# Nanobody variants against Sez_1569

The target is the UPF0398 protein Sez_1569 from Streptococcus equi subsp. zooepidemicus.

Target sequence: MTAILVTGYRSFELGIFSEKDKRVAIIKKAIKRDLIAYLEEGVDWFIFTGNLGFEQWALEVANDLKKTYPLKTATIFAFETHGSTWNDRNQQHLQQFRATDFVKYSYPSYESPKQLKSYHHFLIHNTDGAYLFYDSEHETRLSYLVAAMKEQPCYPLSFLNFERLNDIADE

Starting nanobody, numbered sequentially along the chain: QLQLVESGGGLVQAGGSLRLSCTASGSFEVMGWFRQGPGKEREFVASILRKTGGTYYVDSVKGRFTISRDNAKNTLYLQMNSLKSEDTAVYYCAAIVTTGTTVTMHWGKGTRVTVSS

Co-folded model of the target and the binder:
Amino acid sequence: MTAILVTGYRSFELGIFSEKDKRVAIIKKAIKRDLIAYLEEGVDWFIFTGNLGFEQWALEVANDLKKTYPLKTATIFAFETHGSTWNDRNQQHLQQFRATDFVKYSYPSYESPKQLKSYHHFLIHNTDGAYLFYDSEHETRLSYLVAAMKEQPCYPLSFLNFERLNDIADE
Amino acid sequence: QLQLVESGGGLVQAGGSLRLSCTASGSFEVMGWFRQGPGKEREFVASILRKTGGTYYVDSVKGRFTISRDNAKNTLYLQMNSLKSEDTAVYYCAAIVTTGTTVTMHWGKGTRVTVSS
Repeated sequence: MTAILVTGYRSFELGIFSEKDKRVAIIKKAIKRDLIAYLEEGVDWFIFTGNLGFEQWALEVANDLKKTYPLKTATIFAFETHGSTWNDRNQQHLQQFRATDFVKYSYPSYESPKQLKSYHHFLIHNTDGAYLFYDSEHETRLSYLVAAMKEQPCYPLSFLNFERLNDIADE
Repeated sequence: QLQLVESGGGLVQAGGSLRLSCTASGSFEVMGWFRQGPGKEREFVASILRKTGGTYYVDSVKGRFTISRDNAKNTLYLQMNSLKSEDTAVYYCAAIVTTGTTVTMHWGKGTRVTVSS
């Protein structure tokens, strides 16, 4: 069993508030190529955290690829309350994460930043590497998880960045 | 509790300019502008990240609208130039706050912009 943690920018961190934004198609094209490369190397699990944006688009791509590849999906939520205040449209997207092959909730609810630190440690320890949409020139709250990953010896990190997306957009 | 107070709306002729402002009473991750035209759904206009200052615009306003901020005053601005009749809308300030993994969007009451032909 080889499991890759898949995470990245939330849609609002990219200024994307509509599924019709032309950037979504470009991002999903990049995701498809990268997930196929993982599958061809023997990866059989993609692990998510349940965030809208990159993870949502990656899960959609992964679900499409299930038609052709023997892969499984998992969602490890930090909190049982995750998404409880989201609007109806975003709740519909959340249901895709709740319908993955495996679902786990780490804590009942948010009480302190220490829970997030323990959650990040759990994600890293229970996966064989990570695939992220993240760029050091565009820092968000994801920087905390990325820093924790970089502190782990021999934990493979692969990044989708804006340069790669520009190249794909120009094809 | 985060409160958002908009100002600067009004009536302006096509080709004119207007500057909207929005003052936030607390901390946020992202601020932005949305608008709702007559008979339309609320749509994204522009946003700015607090941490990096990165800006995003809907295609229909690129080159005409400029979003900016004054962190000392906790105030967001939208400079709207070369206004068109299709820019007529109620403009809403919005702010995004994250606690743990919970994302909450806060809205102002809106300010009306009318662009006459």

All structures and outcomes here are computed predictions, and none has been measured.

## 1. G100P/T102N

Q: What does G100P/T102N do to the starting nanobody?

A: It is expected to help, and the variant becomes the parent sequence. Proline rests against target Y110, which glycine only grazes, and may stiffen the loop. Asparagine turns a faint contact with target T85 into hydrogen bonds to its backbone and side chain. Between them, binder T101 gains a backbone hydrogen bond with target G83, although binder T98 loses its hold on target R141. The two mutations share the result.

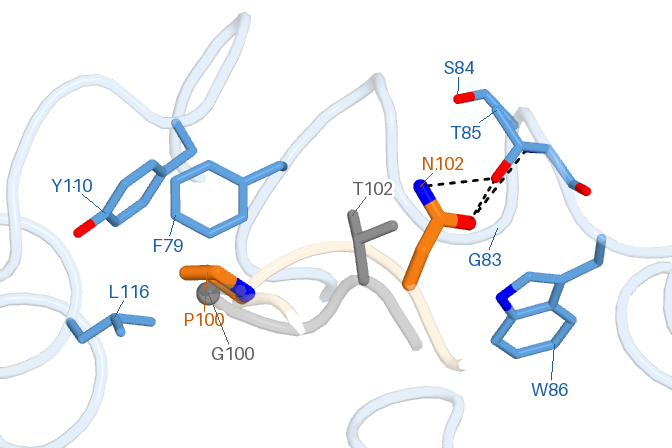
G100P/T102N near target Y110 and T85, with old side chains in gray, new ones in orange and target residues in blue. These views use one predicted model apiece and draw its polar contacts as dashes; the discussion ignores those that don't recur across predictions.

## 2. N102S

Q: How does N102S compare with the parent sequence?

A: It ranks about the same, and N102 stays. The shorter serine gives up the hydrogen bonds to target T85 and only brushes T85 and W86, which suggests that those bonds add little here.

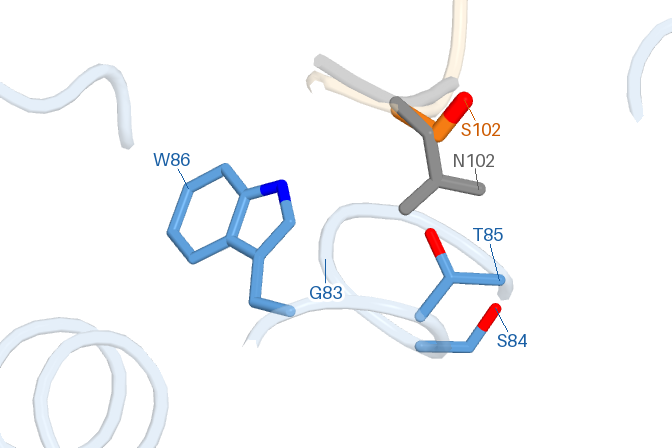
N102S beside target T85 and W86.

## 3. E29Y/T98D

Q: What is the effect of E29Y/T98D?

A: The predicted effect is strongly positive, and both mutations are carried forward. Binder E29 forms a salt bridge with target R10 but sits near the like charge of target E13. Tyrosine removes that repulsion, lies against target F12, E13 and R141, and hydrogen-bonds to E13 and the R141 backbone. At binder position 98, aspartate trades threonine's contact with target F12 for salt bridges to both arginines, plausibly a better place for a negative charge.

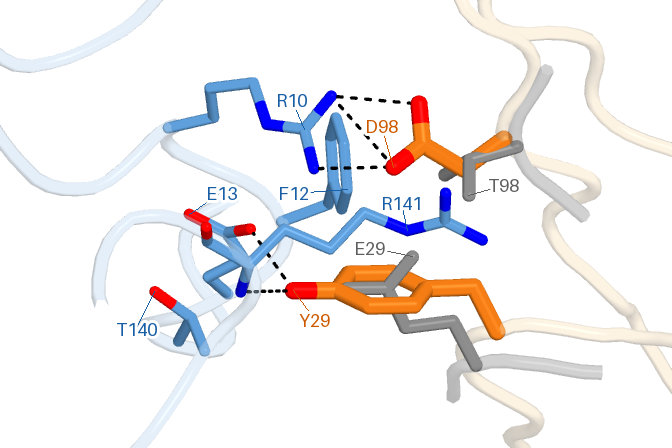
E29Y/T98D among target R10, F12, E13 and R141.

## 4. S47F/T52K

Q: Where does S47F/T52K rank?

A: It ranks worse and is dropped. Phenylalanine presses on target F17, which serine hardly reaches, and K52 replaces threonine's packing on target E139 with a bond between backbones. However, binder Y29, Y56 and I96 lose packing on target E13, G15 and F17, respectively. The new contacts may come at the expense of better ones.

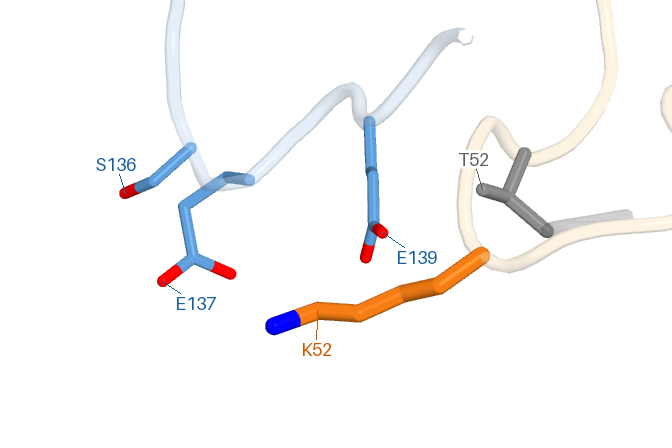
T52K near target S136, E137 and E139.

## 5. Y29E

Q: What happens with Y29E while binder D98 remains?

A: The mutation is computed to be unfavorable, so Y29 stays. Glutamate makes a salt bridge with target R141 but forfeits the ring's packing on target F12, E13 and R141, along with tyrosine's hydrogen bonds. This single change shows that tyrosine has a predicted value of its own.

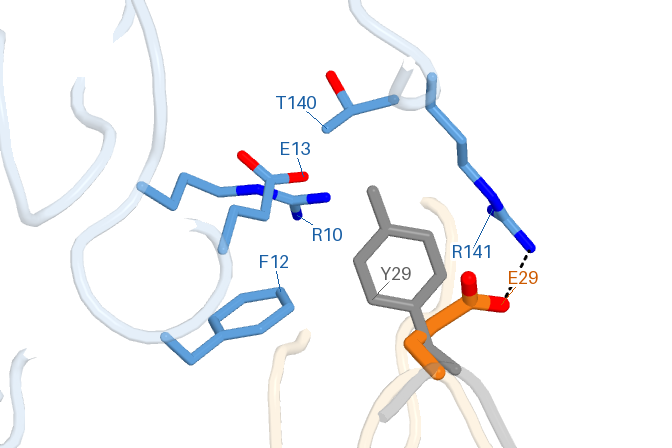
Y29E beside target F12, E13 and R141.

## 6. L49F/R50V

Q: How does L49F/R50V fare?

A: It is slightly superior by the score and becomes the parent sequence. Leucine touches target H138, while the larger phenylalanine also reaches target E13 and T140. Neither arginine nor valine at binder position 50 makes a lasting contact. This variant alone cannot tell which mutation is responsible.

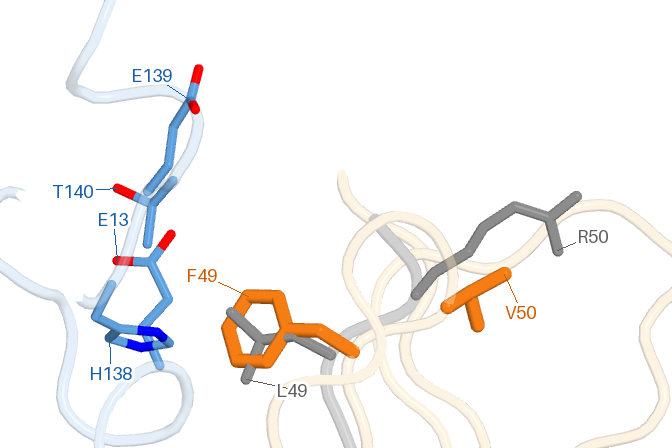
L49F/R50V with target E13, H138 and T140.

## 7. P100F/T104N

Q: What follows from P100F/T104N?

A: The pair is expected to hurt and is not kept. Phenylalanine meets target Y110 and L116, as proline does, and N104 adds a hydrogen bond to target T85, which threonine only skims. Elsewhere, binder Y29 loses its packing on target R141, and binder D98 comes near the like charge of target E13. Those shifts may outweigh the added bond.

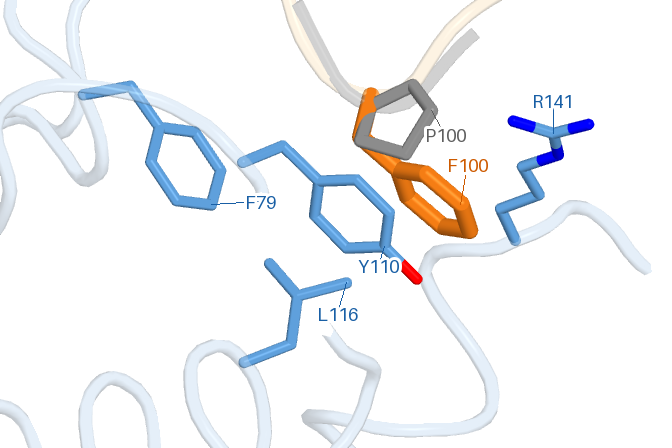
P100F near target F79, Y110, L116 and R141.

## 8. T101A/N102T

Q: How does T101A/N102T rank?

A: It is about level with the parent sequence, which is retained. Alanine touches target Y110 in place of F79 and T81, and the backbone bond to target G83 disappears. T102 keeps a hydrogen bond to target T85 but lacks asparagine's links to target G83 and S84. The contacts do not explain why these losses cost so little.

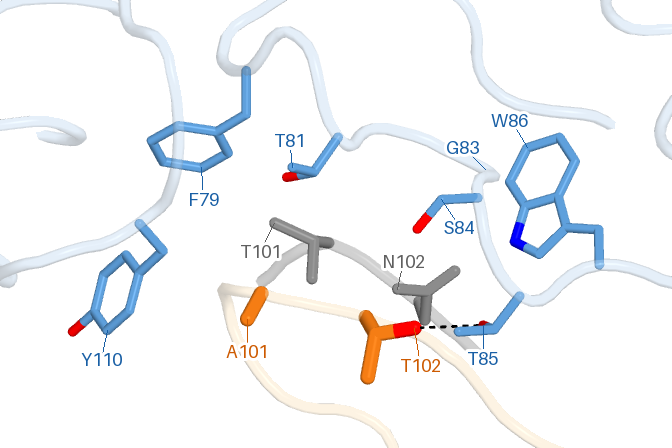
T101A/N102T with target F79, T81, G83, T85 and Y110.

## 9. F28A

Q: What does F28A do?

A: The predicted effect is neutral, and F28 stays. Neither the aromatic ring nor the small methyl group keeps contact with the target, which fits a position outside the interface.

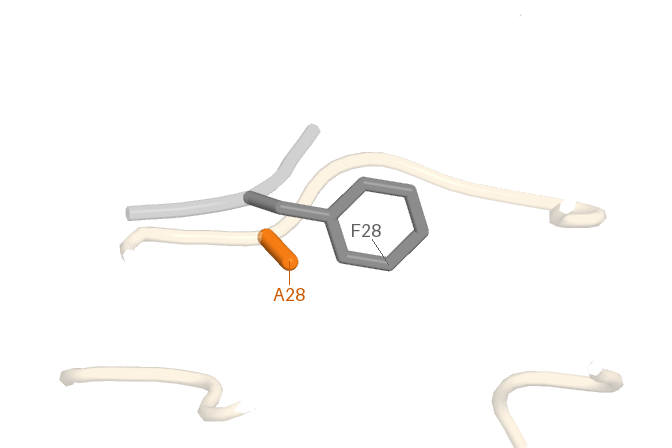
F28A, with no target residue close enough to be drawn.

## 10. N102H

Q: What is predicted for N102H?

A: The variant is inferior by the score and is set aside. Histidine leans on target T85 but makes none of asparagine's hydrogen bonds to target S84 and T85. Neighboring binder T101 also loses target F79 and G83. Since smaller residues shed similar contacts without penalty, the bulk of the ring is a likelier cause than the missing bonds.

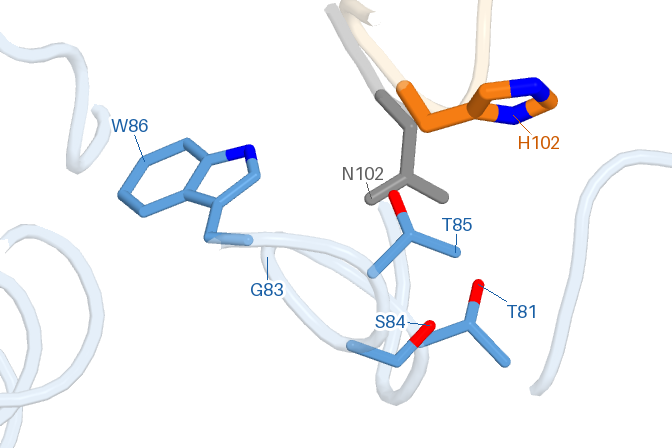
N102H beside target G83, S84 and T85.

## 11. Y29E

Q: How does Y29E fare now that the binder carries F49 and V50?

A: It ranks far worse, and Y29 again stays. Glutamate retains only the contact with target F12, this time without a salt bridge to target R141. Binder F49 also loses its packing on target H138, and binder Y56 its hydrogen bond there, which may add to the penalty.

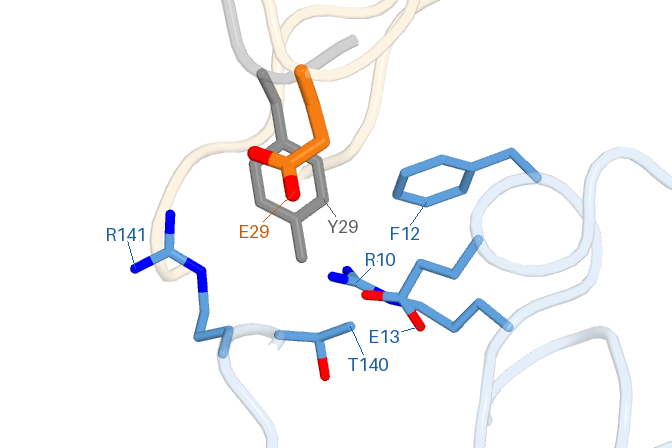
Y29E among target R10, F12, E13 and R141.

## 12. P100F/N102H

Q: What does the combination P100F/N102H give?

A: It is computed to be strongly unfavorable and is discarded. F100 contacts target Y110 and L116 just as proline does, while H102 loses asparagine's hydrogen bonds and scarcely meets target T85. Binder D98 approaches target E13, as in variant 7. The drop exceeds that for N102H alone, suggesting that P100F adds a cost here.

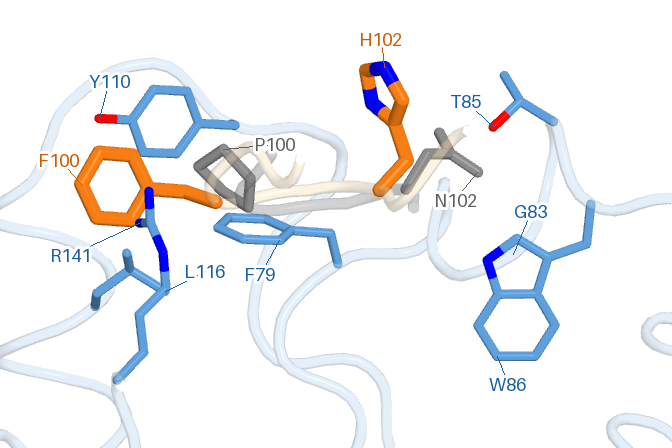
P100F/N102H with target T85, Y110 and L116.

## 13. F49N/M105W

Q: How does F49N/M105W compare?

A: The predicted effect is strongly negative, so the parent sequence stands. Small, polar N49 loses phenylalanine's packing on target E13, H138 and T140, while W105 touches target F17 as methionine does. Binder Y56 also loses its hydrogen bond to target H138. The lost packing is a plausible cause, but the bulky tryptophan may contribute.

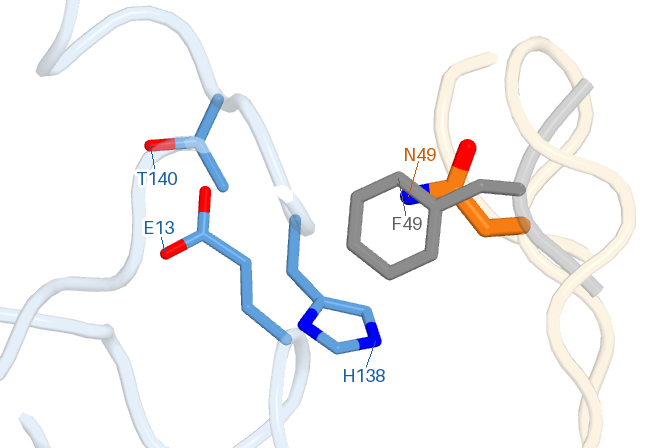
F49N near target E13, H138 and T140.

## 14. F49L

Q: What happens with F49L while binder V50 remains?

A: It ranks slightly better and is carried forward. Leucine keeps target H138 but gives up E13 and T140, so the contacts do not explain the gain. By inference, the benefit in variant 6 comes from R50V, despite its lack of steady target contact.

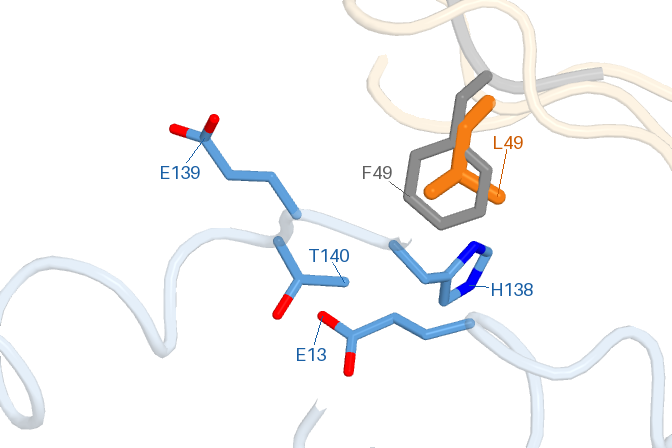
F49L beside target E13, H138 and T140.

## 15. G54I

Q: What is the effect of G54I?

A: It is expected to help slightly and joins the parent sequence. Glycine has no side chain to offer, whereas isoleucine reaches the ring of target H138. Binder L49 loses its own contact with that ring, and this exchange may be why the gain is small.

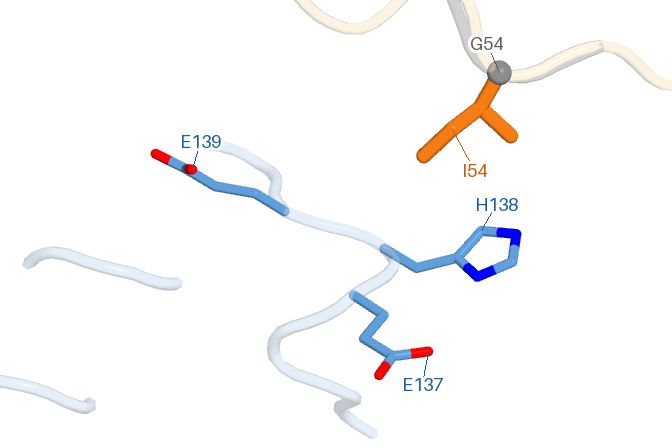
G54I near target E137, H138 and E139.

## 16. L49Y

Q: Where does L49Y rank?

A: It ranks worse, and L49 stays. Leucine now lies against target E13, whereas tyrosine contacts target H138 and T140 and hydrogen-bonds to the target E139 backbone. Meanwhile, binder Y56 loses its hydrogen bond to H138. Variant 8 loses that bond without penalty, so the contacts give at best a partial explanation.

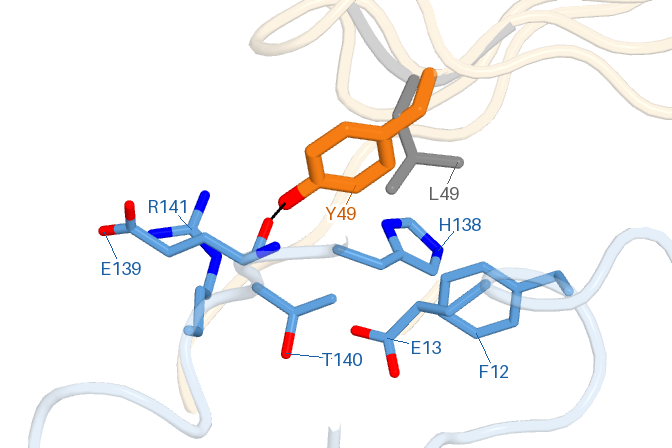
L49Y among target E13, H138, E139 and T140.

## The resulting design

Variant 15 is the best overall and ranks far better than the start, with a confidently predicted interface. It carries E29Y/R50V/G54I/T98D/G100P/T102N.

Final sequence: QLQLVESGGGLVQAGGSLRLSCTASGSFYVMGWFRQGPGKEREFVASILVKTGITYYVDSVKGRFTISRDNAKNTLYLQMNSLKSEDTAVYYCAAIVDTPTNVTMHWGKGTRVTVSS

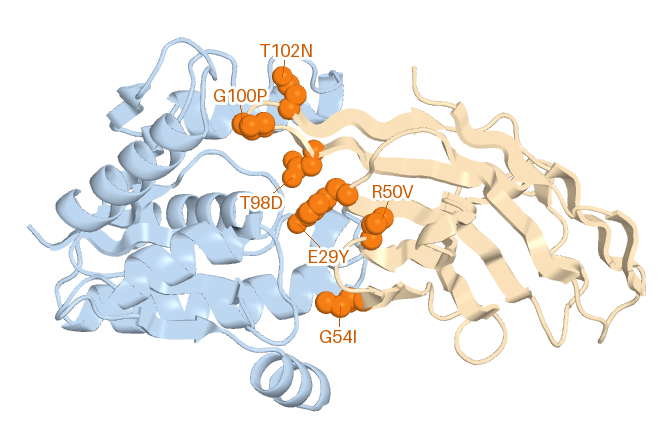
The final complex, with the target in pale blue, the binder in pale orange and the side chains that differ from the start as orange spheres.

## What this target wants from a binder

The predictions most clearly favor tyrosine over glutamate at binder position 29, where it packs and hydrogen-bonds among target F12, E13 and R141. They favor it together with an aspartate at 98 that pairs with target R10 and R141.

Around target H138 and E13, they mildly prefer aliphatic side chains, isoleucine at binder position 54 and leucine at 49, alongside valine at 50. In the binder loop facing target Y110 and T85, they favor proline at 100 and a compact polar residue at 102.

Binder F34, F44, I96, V103 and M105 supply hydrophobic cover for target F12 and F17. Binder Y56 hydrogen-bonds to target H138, and binder D59 pairs with target K22. None of these positions is tested alone.

The predictions argue against glutamate at binder position 29, tyrosine at 49 and histidine at 102, and against S47F/T52K, F49N/M105W and both pairs containing P100F. Several of these add a modelled contact while disturbing others, so judge each mutation across the whole interface.